# Matching a basic, lightly grooved surface on a sawfly hemoglobin

## The site and the starting helices

The chemical problem here is a surface that is mostly positive charge with little grease. The target is Hemoglobin-2 from Tenthredinoidea, the sawfly superfamily, and the sequence may be one domain of it. Its site carries K79, R80, K115, K118 and R119 on helices and K68 in a loop. Between these lie small residues, A83 and A87, and polar ones, S86, N90, H84 and H65. A binder must answer the charge, yet still cover enough surface to hold on.

Target sequence: MGGLLSSYWGYSGDDELDPASGLTGKQKRLVTETWGIMRQDPMKLGIAVMMRLFTKHPEYRSQFHAFKDTPHEDLPKNKRFQAHASAIANALSTIIDSLKDPGLLEAILISLGEKHHKRGQTVEQFNNLKLVLLVVFKEFLGSRWTPEVNNAWSKALDFVYSIIFKVYA

The starting binder is a 74-residue minibinder whose contacts come from two helices.

Starting binder sequence: NENLKRIEFIITLAKLIAESLEEIASYLETIKKEGGDKEIVKEQIKKITGALFDIEENSDFIASLLQQIKESLQ

The two are predicted to dock like this:
Amino acid sequence: MGGLLSSYWGYSGDDELDPASGLTGKQKRLVTETWGIMRQDPMKLGIAVMMRLFTKHPEYRSQFHAFKDTPHEDLPKNKRFQAHASAIANALSTIIDSLKDPGLLEAILISLGEKHHKRGQTVEQFNNLKLVLLVVFKEFLGSRWTPEVNNAWSKALDFVYSIIFKVYA
Amino acid sequence: NENLKRIEFIITLAKLIAESLEEIASYLETIKKEGGDKEIVKEQIKKITGALFDIEENSDFIASLLQQIKESLQ
């Protein structure tokens, strides 16, 4: 009985590879469980991501008219920066919650890709964001960030990006 | 109390949208006044486009938070 339920509606066994995503059931579980920890303070997470992104890539800041003139050290107190940072965390939650529904996930990711492409954002900027996300997630999770967790998140982001990048083809 | 936090954030987002609309109106007044200067017009259009993107993002966020509230009442 447990084996039959484990294959129901996008669930896969811990070692079973989902060919659509390239993730095993264990990898999907690692992503959802560690996201559950990090999403407890979504504004803090989003702020850390944006601050790291602007430290690594200061030129990306000029694309955000609402806070491009705010000094870097003051960004965490800026209400428009906080709203954008929180939107990133919310978008991640929506994506992670949709991993078991490929049709919904694809619709969400194509829409997100279209908006970013229209705004002039590039594949390179998405790839740089992935690197920032992994560094920030490691900082948030501490000892819970194992090589297996890193691999699971990297594969999850690659899968997500493969859908987003259809818009760039 | 999760829903109260969600509602407070929705109020914040709604106020930010209102501010963005006022900015768009101001940028359009500048175009109306300075429309003979193509560089000024191009700059105001970029600002309006950015404000529209902010409105879209904040509106989508409000809808997402409302859905979360709705699901929490089940």

On the binder's first helix, E19 and E23 form salt bridges with the target's R80, S20 hydrogen-bonds to it, and L16 lies against it. F9 covers the target's S86, and Y27 hydrogen-bonds to H65. On the second helix, E56 and D60 pair with the target's R119 and K115, F53 covers R119, and F61 sits over S86, A87 and N90.

Structures and outcomes alike are computed: a structure prediction model's confidence in the interface stands in for any measurement. Whether any of these designs really binds is unknown.

## Both helices across the basic surface

The first step combines K47Q + N58K + D60S + S64M, all on the binder's second helix. The variant is predicted to bind far more weakly, and the starting binder remains the working design. Before the change, D60 pairs with the target's K115, S64 hydrogen-bonds to N90, and K47 rests on H65. Afterwards the model finds no reliable placement, so no new contacts can be read. The shift toward positive charge, with D60 lost and a lysine added, probably hurts against so basic a surface, but the four substitutions cannot be separated.

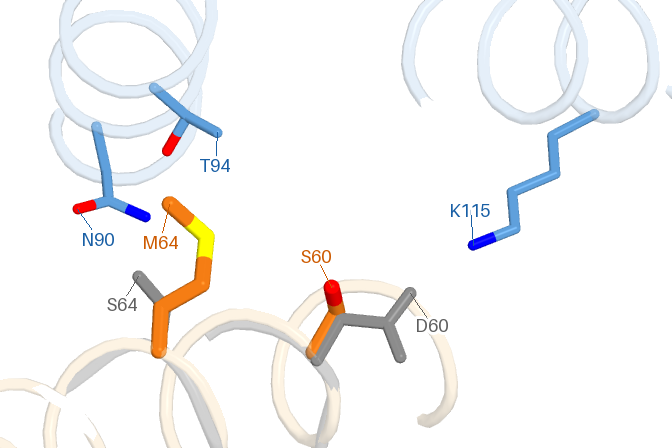
Close-up of S64M and D60S, with the old side chains gray, the new ones orange and the target's N90, T94 and K115 blue. In every panel, a dashed line is a polar contact in that particular model; the discussion ignores those that don't recur across predictions.

The second step tries L16F + K47E + F61L + E71K. Its predicted binding is essentially unchanged, and none of the four is carried forward. F16 reaches the target's K79 as well as R80, and E47 gains a hydrogen bond to H65 and a salt bridge with K68. Against that, L61 keeps only N90 of the three residues F61 covers, and E23 exchanges its salt bridge with R80 for a hydrogen bond to H65. Residue 71 has no lasting contact either way. The gains and losses plausibly cancel.

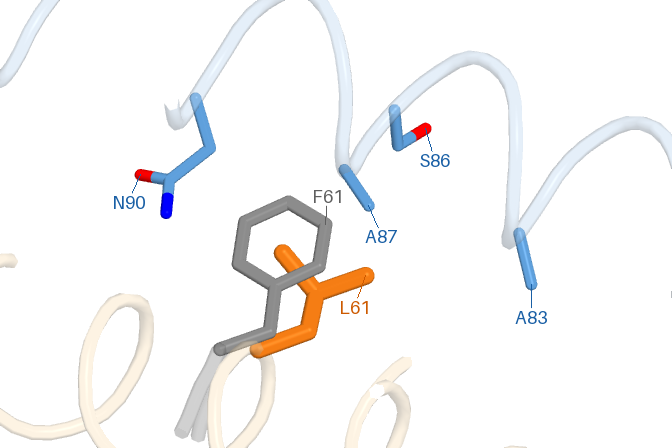
Close-up of F61L, with the target's A83, S86, A87 and N90.

Next comes F53D + E57H, again on the second helix. The pair is predicted to bind far more weakly, so the working design stays as it is. F53 lies across the target's R119, while E57 hydrogen-bonds to H84 and also touches A87. No dependable complex is modelled for the variant. D53 could in principle attract R119, but it is much smaller than phenylalanine, and the lost aromatic cover may matter more.

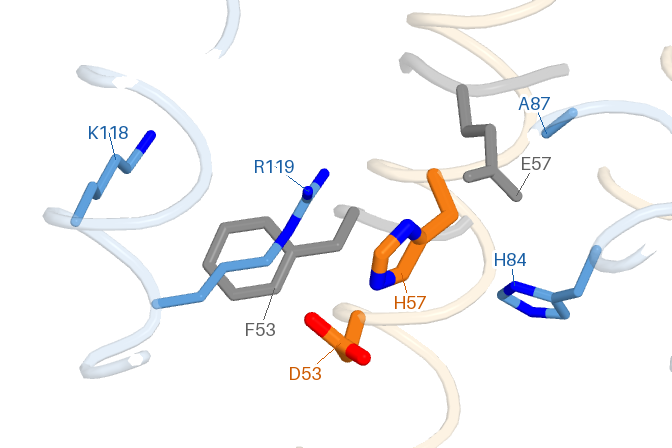
Close-up of E57H and F53D, with the target's H84, A87, K118 and R119.

The following step moves to the first helix with L13K + L16M + S20A + E23L. This variant, too, is predicted to bind far more weakly and is set aside. In the working design L16, S20 and E23 all meet the target's R80, and L13 grazes A83. The model no longer settles on a pose. Removing E23's negative charge while adding a lysine is a likely handicap beside R80, though the blame cannot be divided among the four.

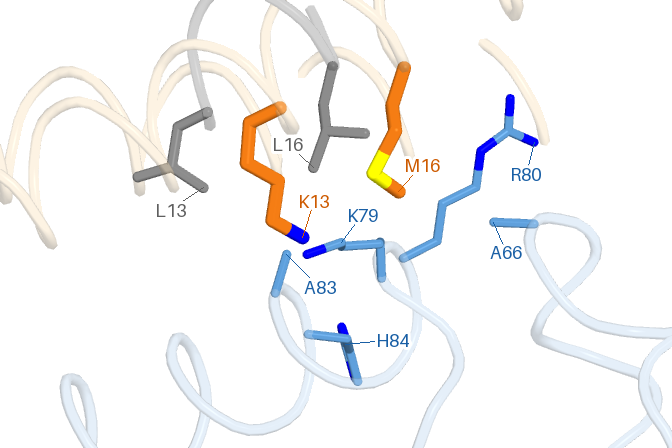
Close-up of L16M and L13K, with the target's A66, K79, R80, A83 and H84.

## The corner around R80 and H65

The fifth step takes L16F + K47E without other changes. The pair is predicted to bind more tightly, and both substitutions enter the working design. F16 now covers the target's K79, R80 and A83, and its backbone hydrogen-bonds to R80. E47 keeps its place against H65, hydrogen-bonds to it and forms a salt bridge with K68. E23 holds R80 and gains H65, while S20 loses its hydrogen bond to R80. A larger side chain at 16 and a negative one at 47 both seem to suit this corner. Since the same pair gave no gain alongside F61L and E71K, those two together appear to carry a cost.

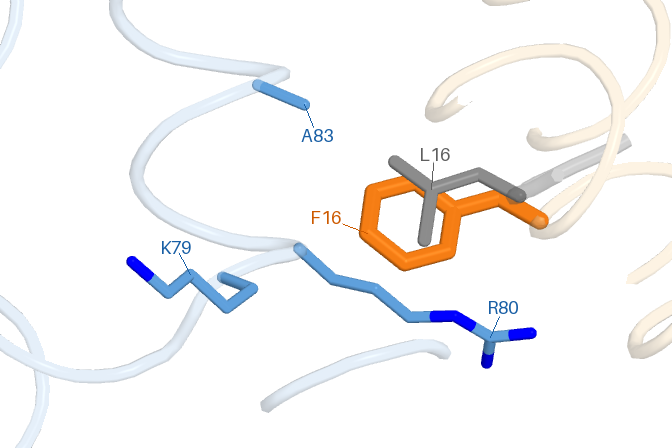
Close-up of L16F, with the target's K79, R80 and A83.

S20D is then tested alone. Predicted binding holds level, and S20 is retained. In the working design S20 only grazes the target's R80, whereas D20 forms a salt bridge with it. However, E23 gives up its own salt bridge with R80, and D54 loses its contact with H65. One acid appears to replace another at the same arginine, leaving little net gain.

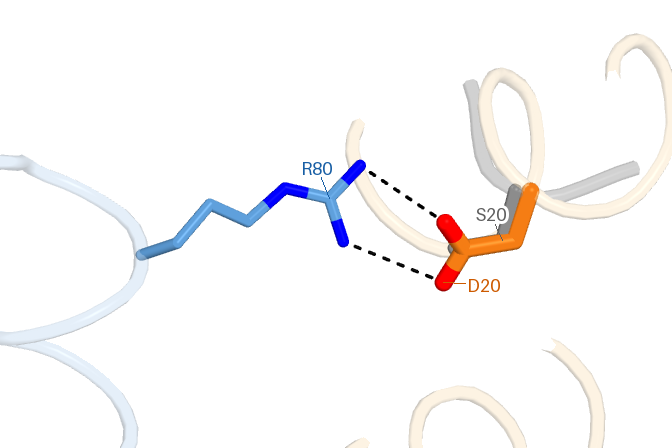
Close-up of S20D, with the target's R80.

The next step pairs F61Y + S64T on the second helix. It is predicted to bind more weakly, and neither substitution is kept. Y61 still covers the target's S86, A87 and N90 and adds hydrogen bonds to S86, at both its side chain and its backbone. T64, by contrast, loses the hydrogen bond that S64 makes to N90, and E57 draws away from A87. The lost polar contact at N90 may outweigh what Y61 gains, but this step alone cannot settle it.

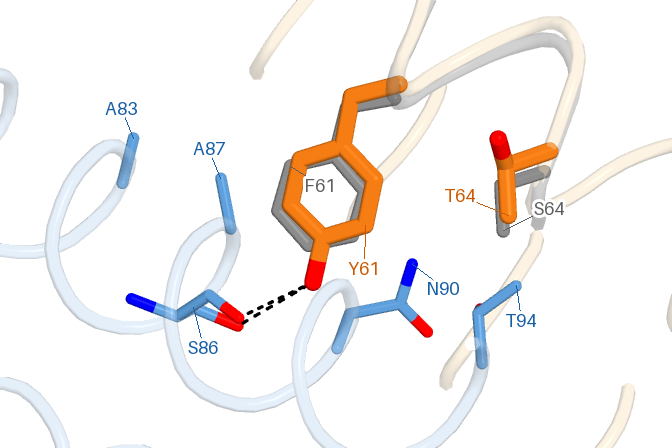
Close-up of F61Y and S64T, with the target's A83, S86, A87, N90 and T94.

F16Y + S20L + E23K + S64T follows. The combination is predicted to bind more weakly, and the working design is unchanged. The whole binder shifts. Y16 touches the target's A66 and R80 but leaves K79 and A83, L20 and K23 find no lasting partner, and E47 and Y27 both let go of H65. T64 now lies against N90 and A91, and new contacts appear at P42 and M43, away from the original site. E23K puts positive charge where R80 had an acidic partner, a probable reason for the shift.

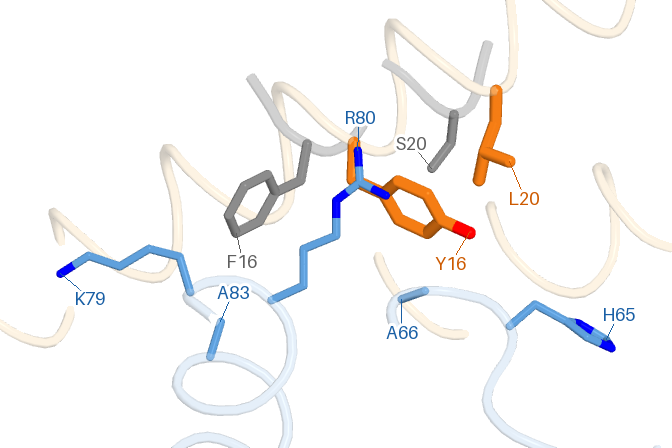
Close-up of F16Y and S20L, with the target's H65, A66, K79, R80 and A83.

## Along R119 and the H65 loop

F53Y is a single substitution on the second helix. It makes no real difference to predicted binding, and F53 stays. Both aromatic rings rest on the target's R119, and the only other change is that S20 regains its hydrogen bond to R80. The near-identical size and shared aromaticity of the two side chains fit the level result.

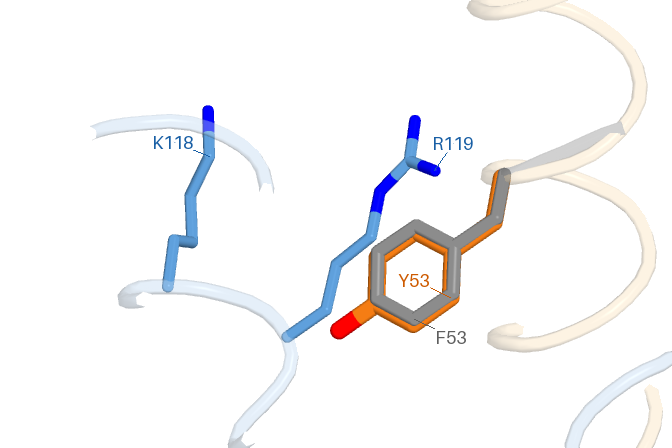
Close-up of F53Y, with the target's K118 and R119.

A broader step joins Y27R + F53W + D54M + F61L. It is predicted to bind far more weakly and is dropped. W53 still covers the target's R119, but R27 and M54 both lose H65, L61 no longer reaches A87, and E23 loses both H65 and R80. E56 trades K118 for K115. Bringing in an arginine while removing an aspartate probably works against this basic site, although the step does not isolate any one change.

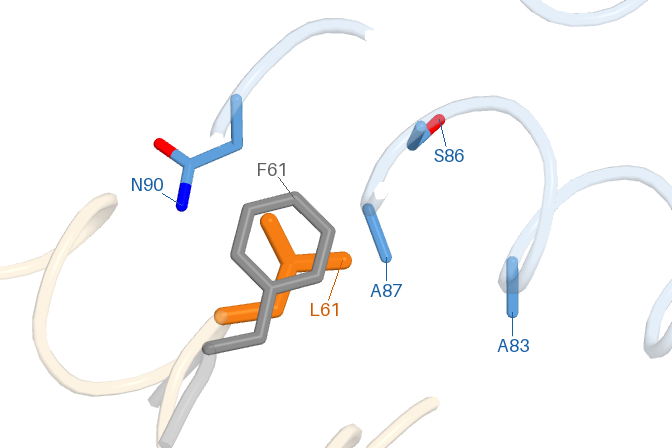
Close-up of F61L, with the target's A83, S86, A87 and N90.

E56D + E57R then alters two neighboring acids. The pair is predicted to bind more weakly, so both glutamates remain. D56 keeps salt bridges with the target's K115 and R119 but loses the one with K118. R57 gives up H84 and A87, touches F64 and brings its positive charge close to R119. That repulsion is a plausible cost, and it is not offset by D54's new hydrogen bond to the backbone of A66 or D60's added contact with K115.

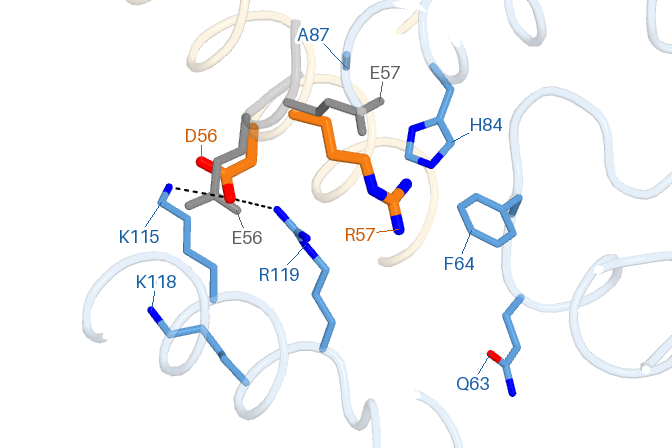
Close-up of E57R and E56D, with the target's Q63, F64, H84, A87, K115, K118 and R119.

## Residue 9 and the A83–S86–N90 strip

The next step spreads F9Y + E19G + S20P + Y27W along the first helix. The variant is predicted to bind far more weakly, and none of it is carried forward. Beforehand F9 covers the target's A83 and S86, E19 pairs with R80, and Y27 rests on H65. No trustworthy pose remains to show what replaces them. Losing E19's negative charge opposite R80 is one likely contributor among four changes.

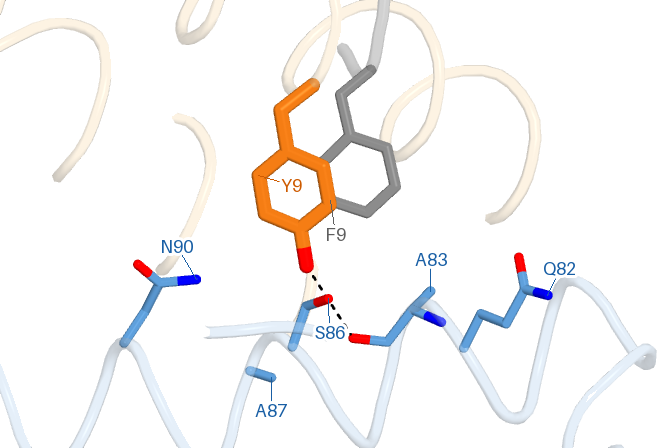
Close-up of F9Y, with the target's Q82, A83, S86, A87 and N90.

F9M tests the same position by itself. It is predicted to bind more tightly, and M9 joins the working design. The contacts do not explain this: M9 touches the target's A83 and S86 more lightly than F9 does, and E57 loses its contact with A87. The gain belongs to this substitution, but its cause stays open.

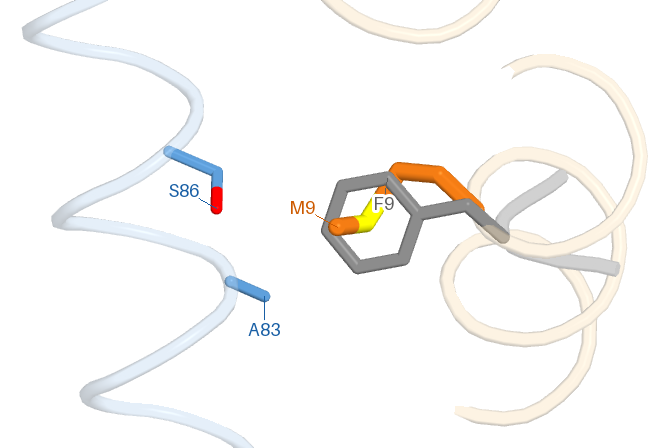
Close-up of F9M, with the target's A83 and S86.

F61Y now returns without S64T. Predicted binding is about the same, and F61 is retained. Y61 again covers the target's S86, A87 and N90 and hydrogen-bonds to the side chain and backbone of S86. The added polar contacts bring no visible gain, but tyrosine is tolerated. That makes S64T the likelier source of the earlier loss, with the caution that residue 9 differed then.

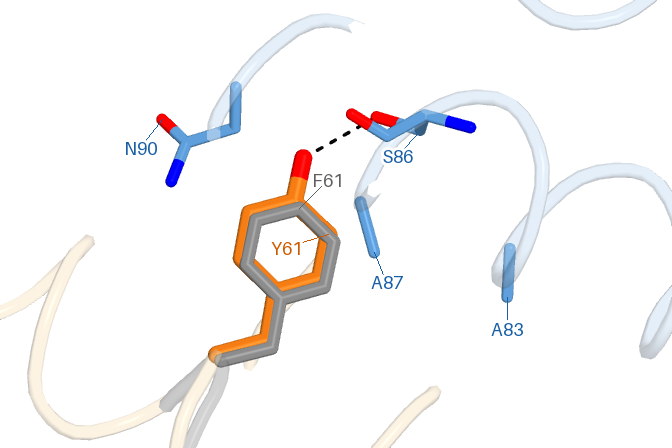
Close-up of F61Y, with the target's A83, S86, A87 and N90.

## The second helix beside K115, K118 and R119

E56I + S64P changes two second-helix positions. The pair is predicted to bind far more weakly, and the working design keeps E56 and S64. E56 forms salt bridges with the target's K118 and R119, and S64 hydrogen-bonds to N90. The model offers no convincing arrangement for the variant. Isoleucine has no charge to offer the two basic residues, which probably contributes, though S64P may do as much.

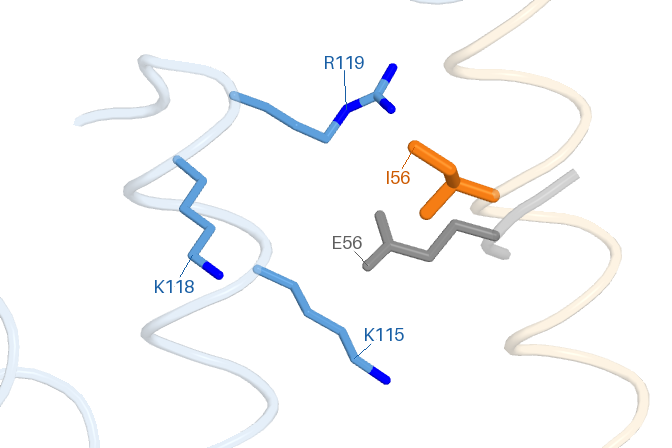
Close-up of E56I, with the target's K115, K118 and R119.

E23Q + D54H + E57L + Q68K comes next. It is predicted to bind far more weakly and is not adopted. The working design has E23 on the target's H65 and R80, D54 against H65, E57 hydrogen-bonded to H84 and Q68 to N90. With the changes, the modelled placement is no longer credible. Three acids disappear and a lysine arrives, a poor exchange on a basic surface, though the individual shares are unknown.

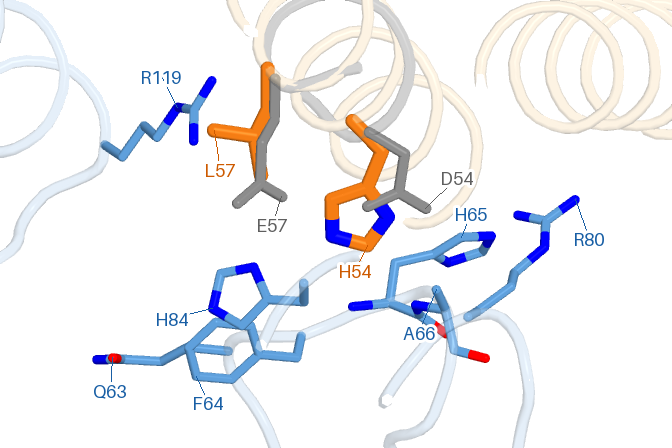
Close-up of D54H and E57L laid onto the earlier design's pose, with the target's Q63, F64, H65, A66, R80, H84 and R119.

Y27S + F53D + D54H + E57T is tried after that. It is also predicted to bind far more weakly, leaving the working design intact. Y27 and D54 had rested on the target's H65, F53 had covered R119 while its backbone hydrogen-bonded there, and E57 had reached H84. The variant gives no pose worth interpreting. Losing two aromatic side chains at once is a reasonable suspect, but not an isolated one.

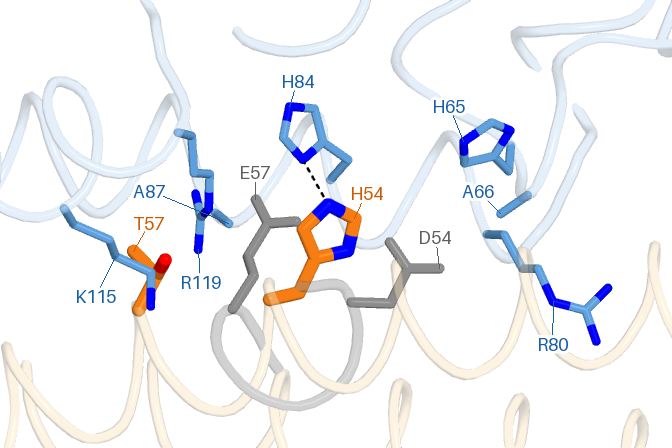
Close-up of E57T and D54H, with the target's H65, A66, R80, H84, A87, K115 and R119.

S20D + F53Y + F61Y + A63L brings together three substitutions already seen alone and a new one. The combination is predicted to bind more tightly, and all four enter the working design. D20 forms a salt bridge with the target's R80 as E23 releases it, and F16's backbone regains its hydrogen bond there. Y53 keeps F53's contacts with R119, Y61 adds its hydrogen bonds to S86, and E57 keeps only its hydrogen bond to H84. L63 has no lasting target contact. The first three were each neutral alone, so the gain may come from A63L or from the combination; the contacts do not decide.

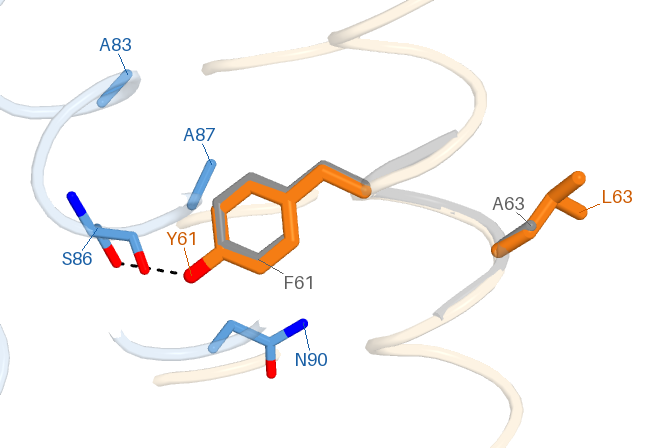
Close-up of F61Y and A63L, with the target's A83, S86, A87 and N90.

This last working design is the best overall, and is predicted to bind far more tightly than the starting binder. It carries F9M, L16F, S20D, K47E, F53Y, F61Y and A63L.

Final binder sequence: NENLKRIEMIITLAKFIAEDLEEIASYLETIKKEGGDKEIVKEQIKEITGALYDIEENSDYILSLLQQIKESLQ

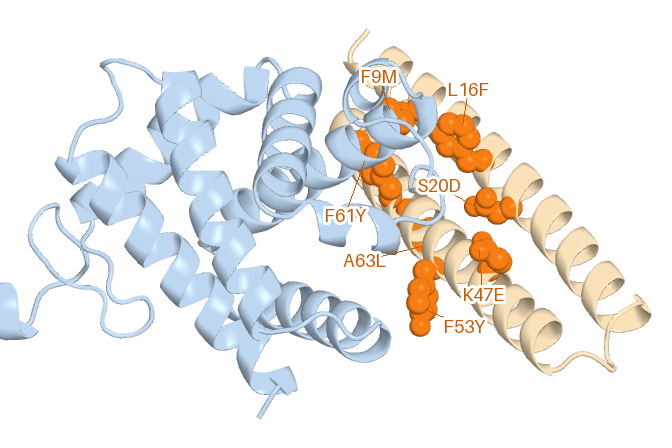
The whole final complex, with the target pale blue, the binder pale orange and the side chains that differ from the start shown as orange spheres.

## What this target wants from a binder

The predictions favor acids facing the target's basic residues. On the binder's first helix, E19 and D20 meet R80, while E23 turns to H65. On the second, E47 pairs with K68, E56 with K118 and R119, and D60 with K115. S20D alone adds nothing measurable in the predictions, so a further acid at an arginine already served is not a sure gain.

They also favor aromatic side chains at a few positions. Phenylalanine at 16 covers K79, R80 and A83, and its benefit was seen together with K47E. Position 53 accepts phenylalanine or tyrosine over R119, while both steps with aspartate there fail badly. Position 61 accepts either ring over S86, A87 and N90; leucine covers less and never appears in an improved design. Position 9 is the exception, where methionine is preferred to phenylalanine for reasons the contacts do not show.

Small polar contacts deserve care. S64 and Q68 reach N90, and every step that replaces either one is predicted to bind more weakly, though always with other changes present. E57 at H84 and D54 beside H65 follow the same pattern.

What to avoid, above all, is added positive charge at the interface: lysine or arginine at 13, 23, 27, 57, 58 or 68 appears only in weakened designs. None was tested alone, so this is a consistent tendency, not a proven rule for each position.